Designing a nanobody against a trigger factor C-terminal domain protein

The starting design is a nanobody of 126 residues that lays its third binding loop, CDR3, across the helices of its target, a trigger factor C-terminal domain-containing protein from the Patescibacteria group. All structures here are modelled, and every effect on binding is computed rather than measured.

Target: MDQTQLQQNIVKELGLEELNEGTQKEILAKMTESVLKRITVNVLEKLSEPDLNEFEKMQQAGNAEAVDNFLKSKIENYEQVVQDTIIQFKEEMKDTIQTLKKDLV

Starting nanobody: QVQLVESGGGLVQAGGSLRLSCAASGRTSSIKLVGWFRQAQGKEREFVATISLSGGSTYYTNSVKGRFTISRDDATNTVYLQMNSLKPEDTAIYYCAASDADVMFLASREEAYAYWGQGTQVTVSS

Structure prediction before any mutation:
């Protein structure tokens, strides 16, 4: 699926079809930033304090592969935590967008 | 708003080289990650490489390690993907993507990138 089809699926999934293209893009960009912050919080809350300290040192060093491997080793079901956060965020945004559309009508 | 424009694609024989460029314009000062993804006909899009603009770290998918190099030129807001020793399986549309968030541990995931270019075709003939 190319990027245009993926973005159109997200627009349809969230009910943004009625908005102009510029507004759709702004909403999608803000959603991306917000979901990444939420993933970060949810992942880091699974780490013990010593592991969190080590994560911060590794991230400061800029070694993405080492950080990814560290998180996978320390967090049970790491991939599931990430995926669940994305799914939950999309559902919350869908509800928020539907509420905003009703208020604007 | 950030705009990304890829260039440098084309037709090349196996064993050859190409350099892709991703030029960013708009509010580029907030960009923290730039990555390359590719999609071959009939397949899902896959991660190729990423570079952190804050720390300079790079990350590659295993199939391109040693052959591809991602780099940046801060003066021109351009990220490059140097592709050497190209193989027919490297044939794909290559997409540049960018993120405002410093989330390197998610850099191989499409969800990490808010801004995407339209893609440039790379075709490697045998």
């Amino acid at each position: 699926m190319d990027q245009t089809q993926l973005q159109q699926n997200i627009v349809k999934e969230l009910g943004l079809e009625e908005l102009n293209e510029g507004t759709q893009k702004e909403i999608l960009a803000k959603m991306t930033e917000s979901v990444l912050k939420r993933i970060t919080v949810n992942v880091l809350e699974k780490l013990s304090e010593p592991d969190l300290n080590e994560f911060e040192k590794m991230q400061q060093a800029g070694n993405a592969e080492a950080v990814d491997n560290f998180l996978k080793s320390k967090i049970e079901n790491y991939e599931q935590v990430v995926q669940d956060t994305i799914i939950q965020f999309k559902e919350e945004m869908k509800d928020t967008i539907q509420t905003l559309k009703k208020d604007l009508v | 708003q950030v705009q990304l424009v890829e260039s440098g694609g084309g037709l090349v024989q196996a064993g050859g080289s190409l350099r892709l460029s991703c030029a960013a314009s708009g509010r580029t000062s907030s960009i923290k990650l730039v990555g390359w993804f590719r999609q071959a006909q009939g397949k899902e899009r896959e991660f190729v490489a990423t570079i952190s603009l804050s720390g300079g770290s790079t990350y590659y998918t295993n199939s391109v390690k040693g052959r591809f190099t991602i780099s940046r030129d801060d003066a021109t807001n351009t990220v490059y993907l140097q592709m050497n020793s190209l193989k027919p399986e490297d044939t794909a549309i290559y997409y540049c993507a960018a993120s405002d968030a410093d989330v390197m541990f998610l850099a191989s995931r499409e969800e990490a990138y808010a801004y995407w270019g339209q893609g440039t075709q790379v075709t490697v003939s045998s």

Numbering runs sequentially along each chain, without an antibody scheme. In CDR3, A101, L106 and A112 gather around target L36, F105 rests in a mostly hydrophobic patch nearby, and R109 forms a salt bridge with target E79. The loop's A114 and Y115 lean on target A29. Elsewhere, Y59 in CDR2 meets target A64, and framework residues R45 and W116 touch target Q3. Each round tries one substitution on the best design so far, the incumbent.

Round 1 changes L to S at position 106, where the CDR3 leucine lies against target L36 and I39. Owing to this substitution, the complex is predicted to weaken sharply. No reliable pose emerges, but small, polar serine would plausibly leave those greasy side chains uncovered. Leucine stays.

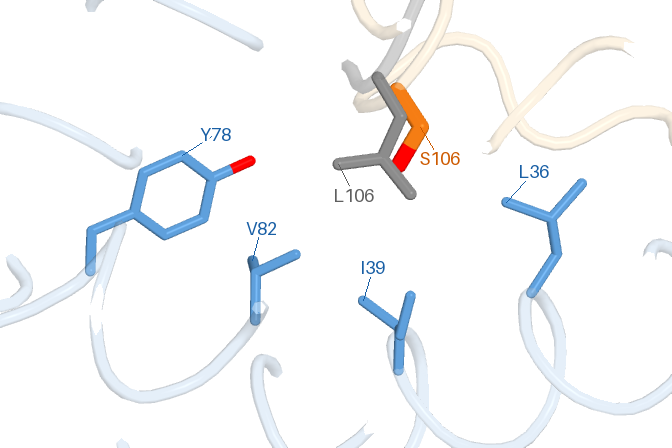
L to S at position 106, with the old side chain gray, the new one orange, and target L36, I39, Y78 and V82 blue. The close-ups each come from a single predicted structure, whose polar contacts are dashed; only those that persist from model to model count as bonds in the text.

Round 2 tries F to L at position 105, whose ring touches target T40, V43, F55 and L71. After the swap, the binder is expected to hold the target more loosely than the incumbent does, so phenylalanine remains. The variant's placement is uncertain. Leucine is hydrophobic too, but may lack the breadth to span this patch.

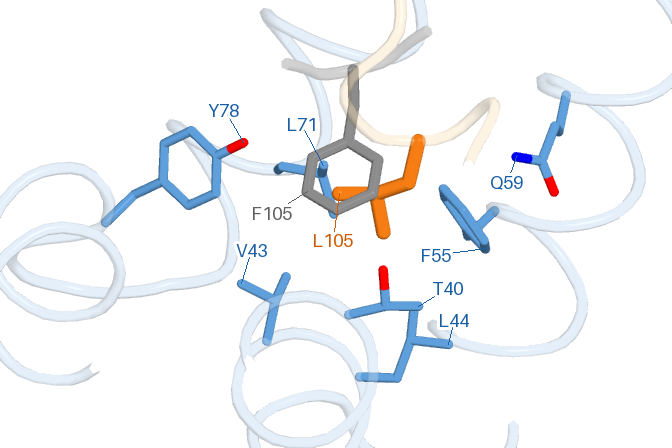
F to L at position 105, beside target T40, V43, F55 and L71.

Round 3 substitutes L to F at position 106, again over target L36 and I39. Should the binder carry this change, its predicted affinity will fall. There is no trustworthy pose to inspect, though a rigid ring may fit poorly where a branched chain sat. The incumbent stands.

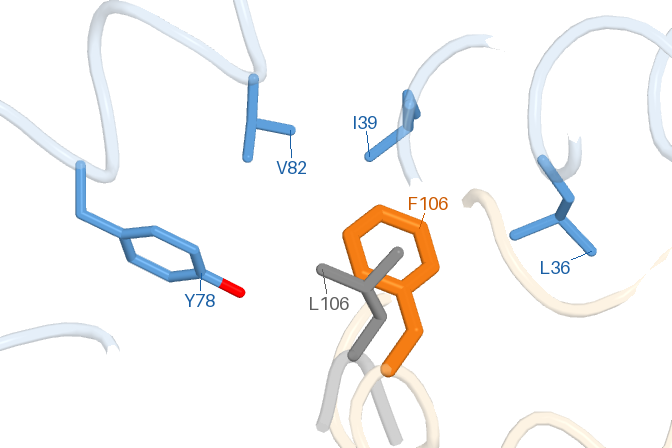
L to F at position 106, near target L36, I39, Y78 and V82.

Round 4 changes M to E at position 104, a CDR3 site with no steady target contact. Next to the incumbent, the glutamate variant is predicted to bind far worse, and it is dropped. It has no dependable pose, and the contacts do not explain the loss. Methionine might help support the loop's shape.

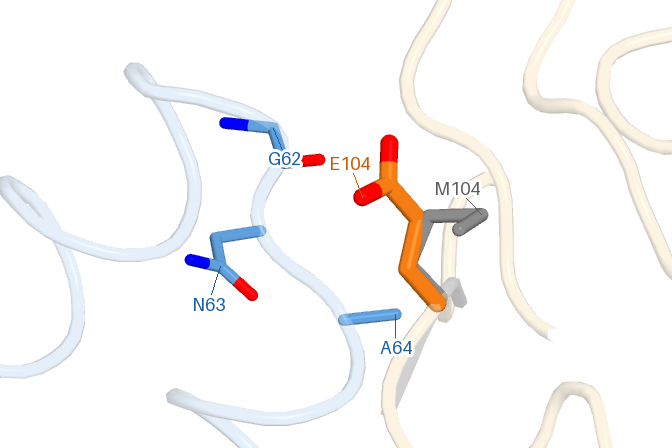
M to E at position 104, laid onto the earlier design's pose beside target G62, N63 and A64.

Round 5 makes the substitution E to F at position 111, where the CDR3 glutamate only grazes target T32, L36 and I86. With phenylalanine in place, the modelled binder appears to outbind the incumbent. The ring settles against target L36, I39, V82 and I86, a nonpolar cluster that probably suits it better than a charge. Binder R45 and W116 stop packing against target Q3, and binder R109 leaves target V82, yet F111 is carried forward.

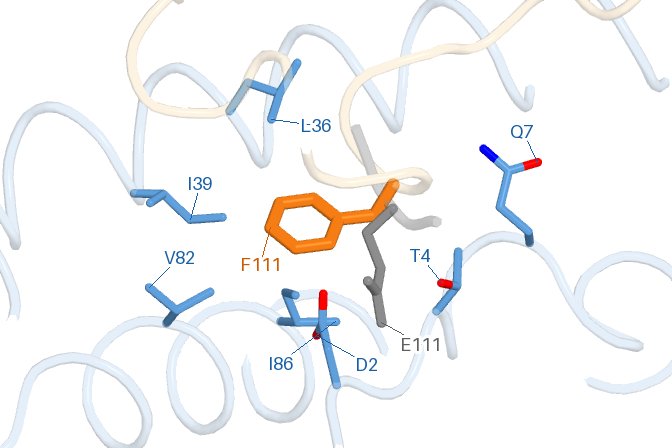
E to F at position 111, among target L36, I39, V82 and I86.

Round 6 tries V to I at position 103, a CDR3 residue resting on target L36. With this substitution, the complex is predicted to stay about as strong as before. Isoleucine keeps that contact and reaches target K37, while binder N62 parts from target E65. The small changes may cancel, and valine is retained.

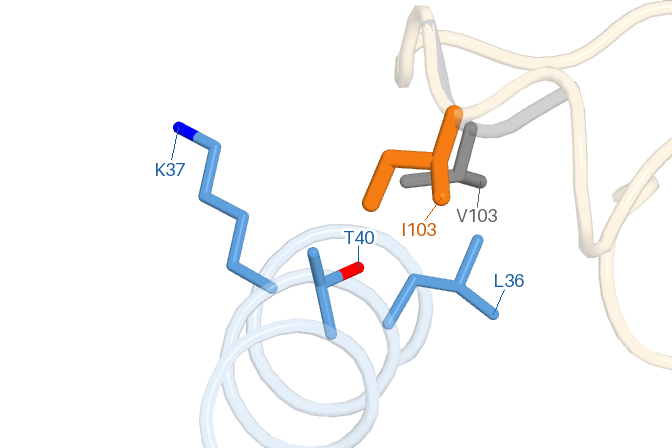
V to I at position 103, beside target L36, K37 and T40.

Round 7 changes A to K at position 101, where alanine also touches target L36. After this substitution, the binder is expected to grip far more loosely than the incumbent. Its position cannot be established, but a long, charged lysine probably fits badly where a methyl group met a hydrophobic surface. Alanine stays.

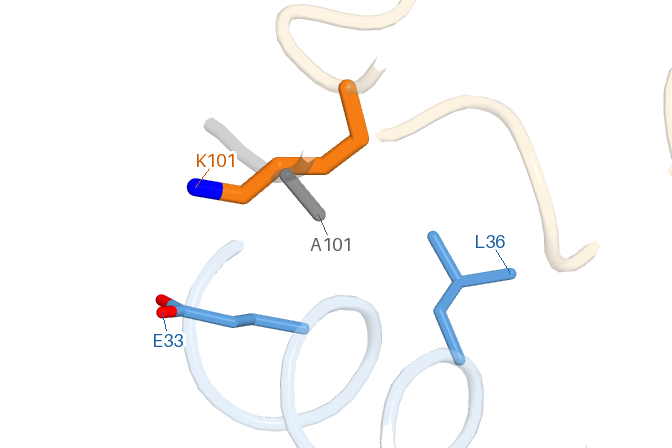
A to K at position 101, near target E33 and L36.

Round 8 substitutes Y to N at position 113, a CDR3 residue whose backbone hydrogen bonds to target Q7. Should the binder carry asparagine here, its computed affinity will drop steeply, so tyrosine is kept. No convincing pose results. Asparagine could make the same backbone bond, which suggests the ring matters for another reason, perhaps bracing the loop.

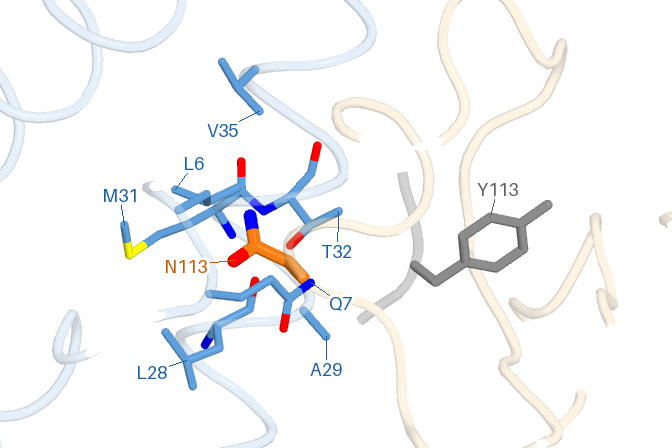
Y to N at position 113, laid onto the earlier design's pose near target L6, Q7, L28 and T32.

Round 9 tries L to V at position 106, where the incumbent's leucine contacts target I39. Next to the incumbent, the valine variant is predicted to bind worse and is set aside. Its pose is unresolved, but valine is a carbon shorter and may not reach the helix as well.

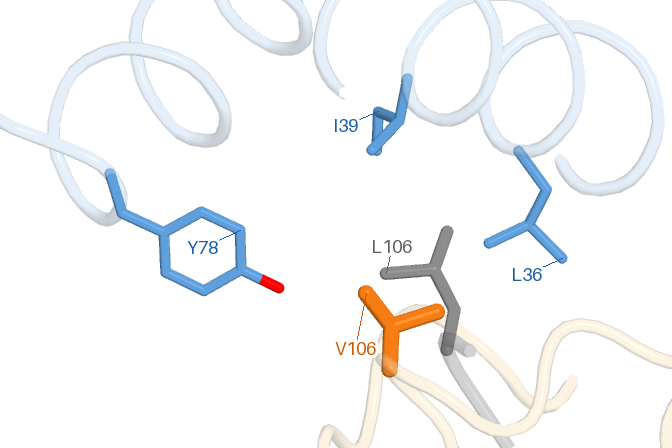
L to V at position 106, beside target L36, I39 and Y78.

Round 10 changes F to M at position 111, replacing the ring that covers target L36, I39, V82 and I86. With methionine in place, the binder is expected to underperform the incumbent. Methionine keeps these contacts except V82, and farther off, binder T61 and N62 lose hydrogen bonds to target E65 as binder Y59 shifts from target G62 to E65. A flexible chain probably fills the site less fully, and phenylalanine remains.

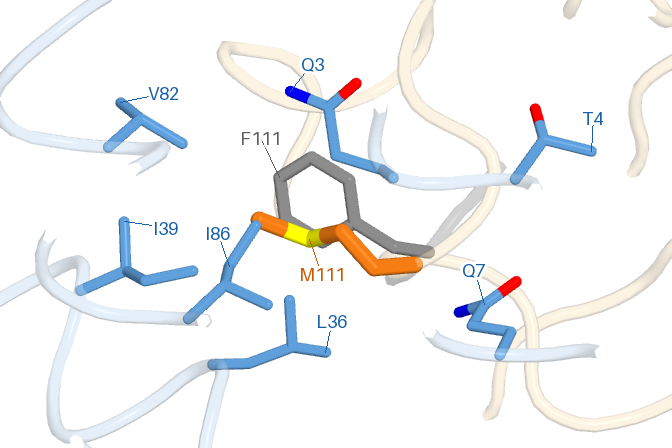
F to M at position 111, among target L36, I39, V82 and I86.

Round 11 makes the substitution A to P at position 114, near the end of CDR3, where alanine meets target A29 and T32. Owing to the proline, the modelled complex strengthens, and this variant becomes the incumbent. Proline keeps only the A29 contact, and binder A101 and V103 slip off target L36, so added packing is an unlikely cause. It may instead stiffen the loop in a useful shape. Binder D100 also no longer sits close to target E33, which could ease repulsion between their negative charges.

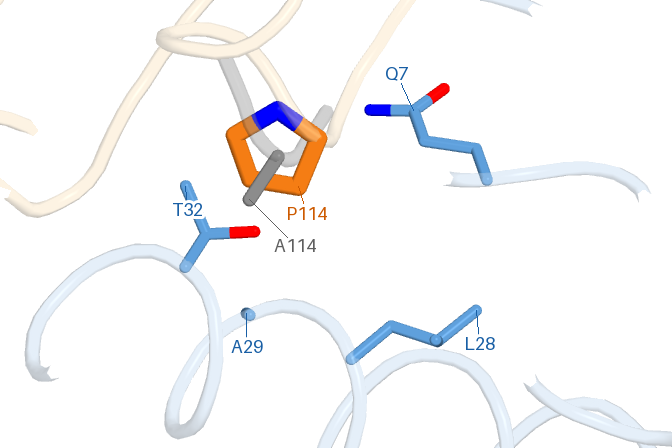
A to P at position 114, near target Q7, L28, A29 and T32.

Round 12 tries L to G at position 106, with the leucine now against target L36 and I39. After the change, the binder is predicted to hold on far more loosely than the incumbent, and no credible pose is found. Leucine stays. Glycine and serine cost more than valine and phenylalanine, suggesting that this site needs hydrophobic bulk first and leucine's shape second.

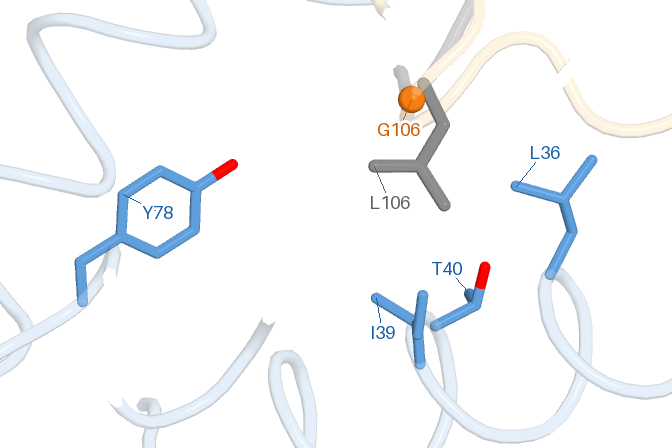
L to G at position 106, beside target L36, I39, T40 and Y78.

Round 13 substitutes F to Y at position 105. The phenylalanine touches target T40, V43, F55 and L71, and its backbone hydrogen bonds to target Q59. Should the binder carry tyrosine, its predicted affinity will hold roughly steady. Tyrosine hydrogen bonds to target T40 and lies against V67 and L71, while binder V103 regains target L36. The new contacts seem to offset those lost, and the incumbent stands.

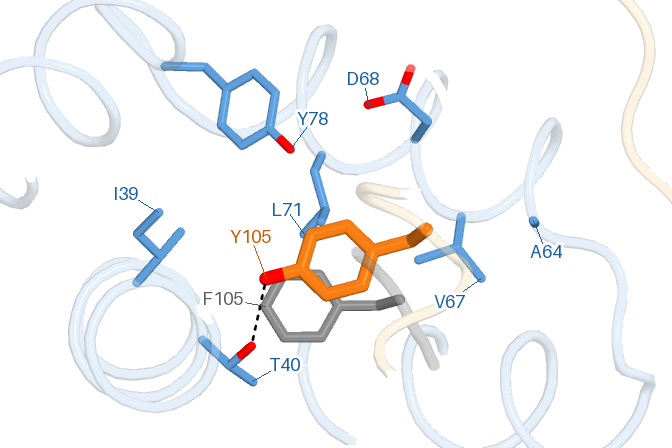
F to Y at position 105, near target T40, V67, D68 and L71.

Round 14 changes F to H at position 105, starting from those same phenylalanine contacts. Next to the incumbent, the histidine variant is computed to bind worse and is discarded. It hydrogen bonds to target T40 and touches T40, F55 and L71, but loses V43 and the bond to Q59. Binder V103 again picks up target L36. The smaller, more polar ring probably covers this oily patch less well than phenylalanine or tyrosine.

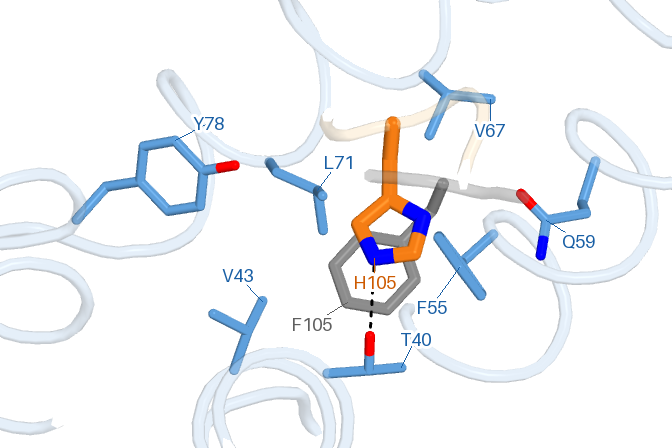
F to H at position 105, beside target T40, V43, F55, Q59 and L71.

Round 15 tries Y to W at position 59 in CDR2, where tyrosine hydrogen bonds to target Q59 and touches G62 and A64. With tryptophan in place, the binder is predicted to outbind the incumbent, and W59 is carried forward. The larger ring lies along target A64, E65 and D68, and broader coverage of that helix probably outweighs the lost hydrogen bond. Binder V103 also returns to target L36, while binder F105 trades target V43 for V67.

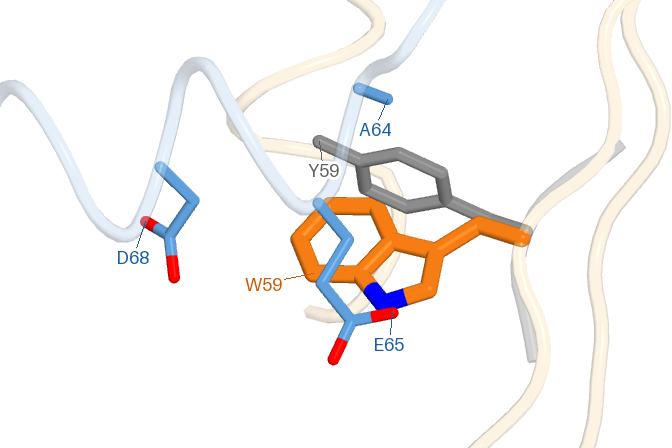
Y to W at position 59, with the old binder laid onto the new pose beside target A64, E65 and D68.

Round 16 substitutes F to L at position 111, whose ring now reaches target L6, L36, I39, V82 and I86. Owing to the leucine, the complex is expected to weaken. The new side chain touches only target Q3 and L36. Like methionine, it seems unable to span the whole cluster, so phenylalanine stays.

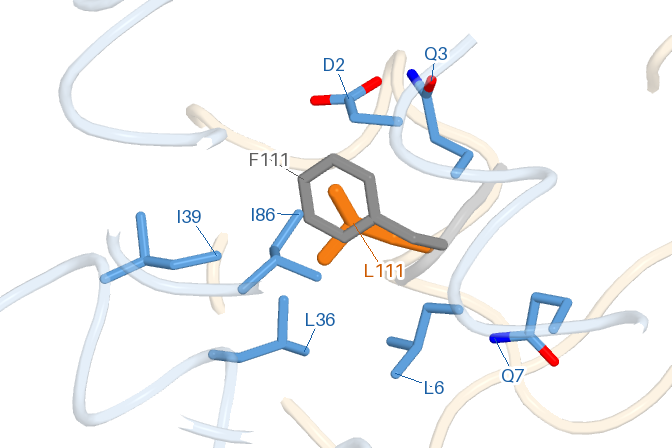
F to L at position 111, among target Q3, L6, L36, I39 and I86.

Round 17 changes E to L at position 110, a CDR3 residue with no consistent hold on the target. After this substitution, the binder is predicted to hold on about as tightly as the incumbent. Leucine merely brushes target Q3, so it probably buries too little surface to help. Glutamate is kept.

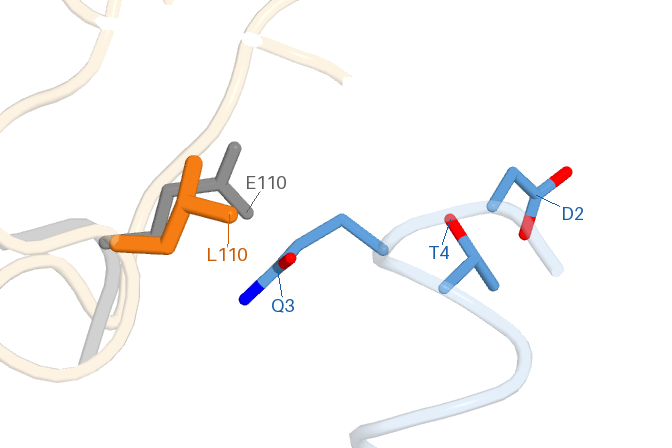
E to L at position 110, near target D2, Q3 and T4.

The best design overall comes from round 15 and combines E to F at position 111, A to P at position 114 and Y to W at position 59. It is predicted to bind far better than the starting nanobody, and its interface is modelled with confidence.

Final nanobody: QVQLVESGGGLVQAGGSLRLSCAASGRTSSIKLVGWFRQAQGKEREFVATISLSGGSTWYTNSVKGRFTISRDDATNTVYLQMNSLKPEDTAIYYCAASDADVMFLASREFAYPYWGQGTQVTVSS

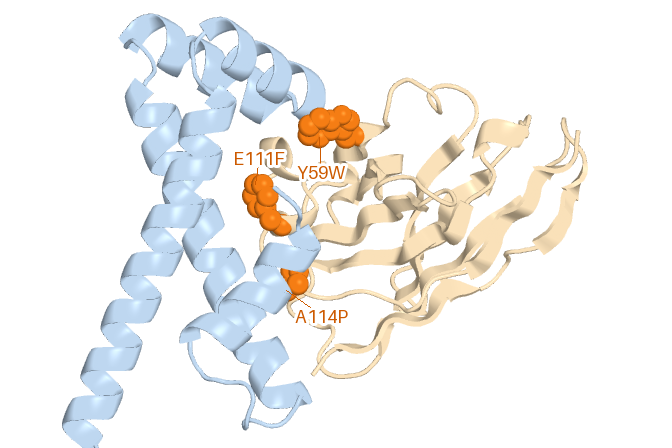
The final complex, with the target pale blue, the binder pale orange and the side chains that differ from the start as orange spheres.

The predictions favor a binder that covers the hydrophobic surface around target L36 and I39 with closely fitted CDR3 side chains. That means leucine at 106 and phenylalanine at 111, whose ring extends to target L6, V82 and I86, with binder V103 and A112 alongside. Position 105 prefers phenylalanine or tyrosine against target T40, V67 and L71. Proline suits 114, where in the final model it meets target L28, A29 and T32, and tryptophan suits 59, along the helix bearing target A64. Around this core, binder R109 and K65 form salt bridges with target E79 and E65, and binder S57 hydrogen bonds to the backbone of target G62, though no round tests these residues.

The predictions disfavor shrinking or reshaping the binder's L106, replacing its rings at 105 and 111 with smaller or nonaromatic side chains, and introducing lysine at 101, glutamate at 104 or asparagine at 113. As M104 and Y113 suggest, a side chain can be worth keeping even when it has no steady contact with the target.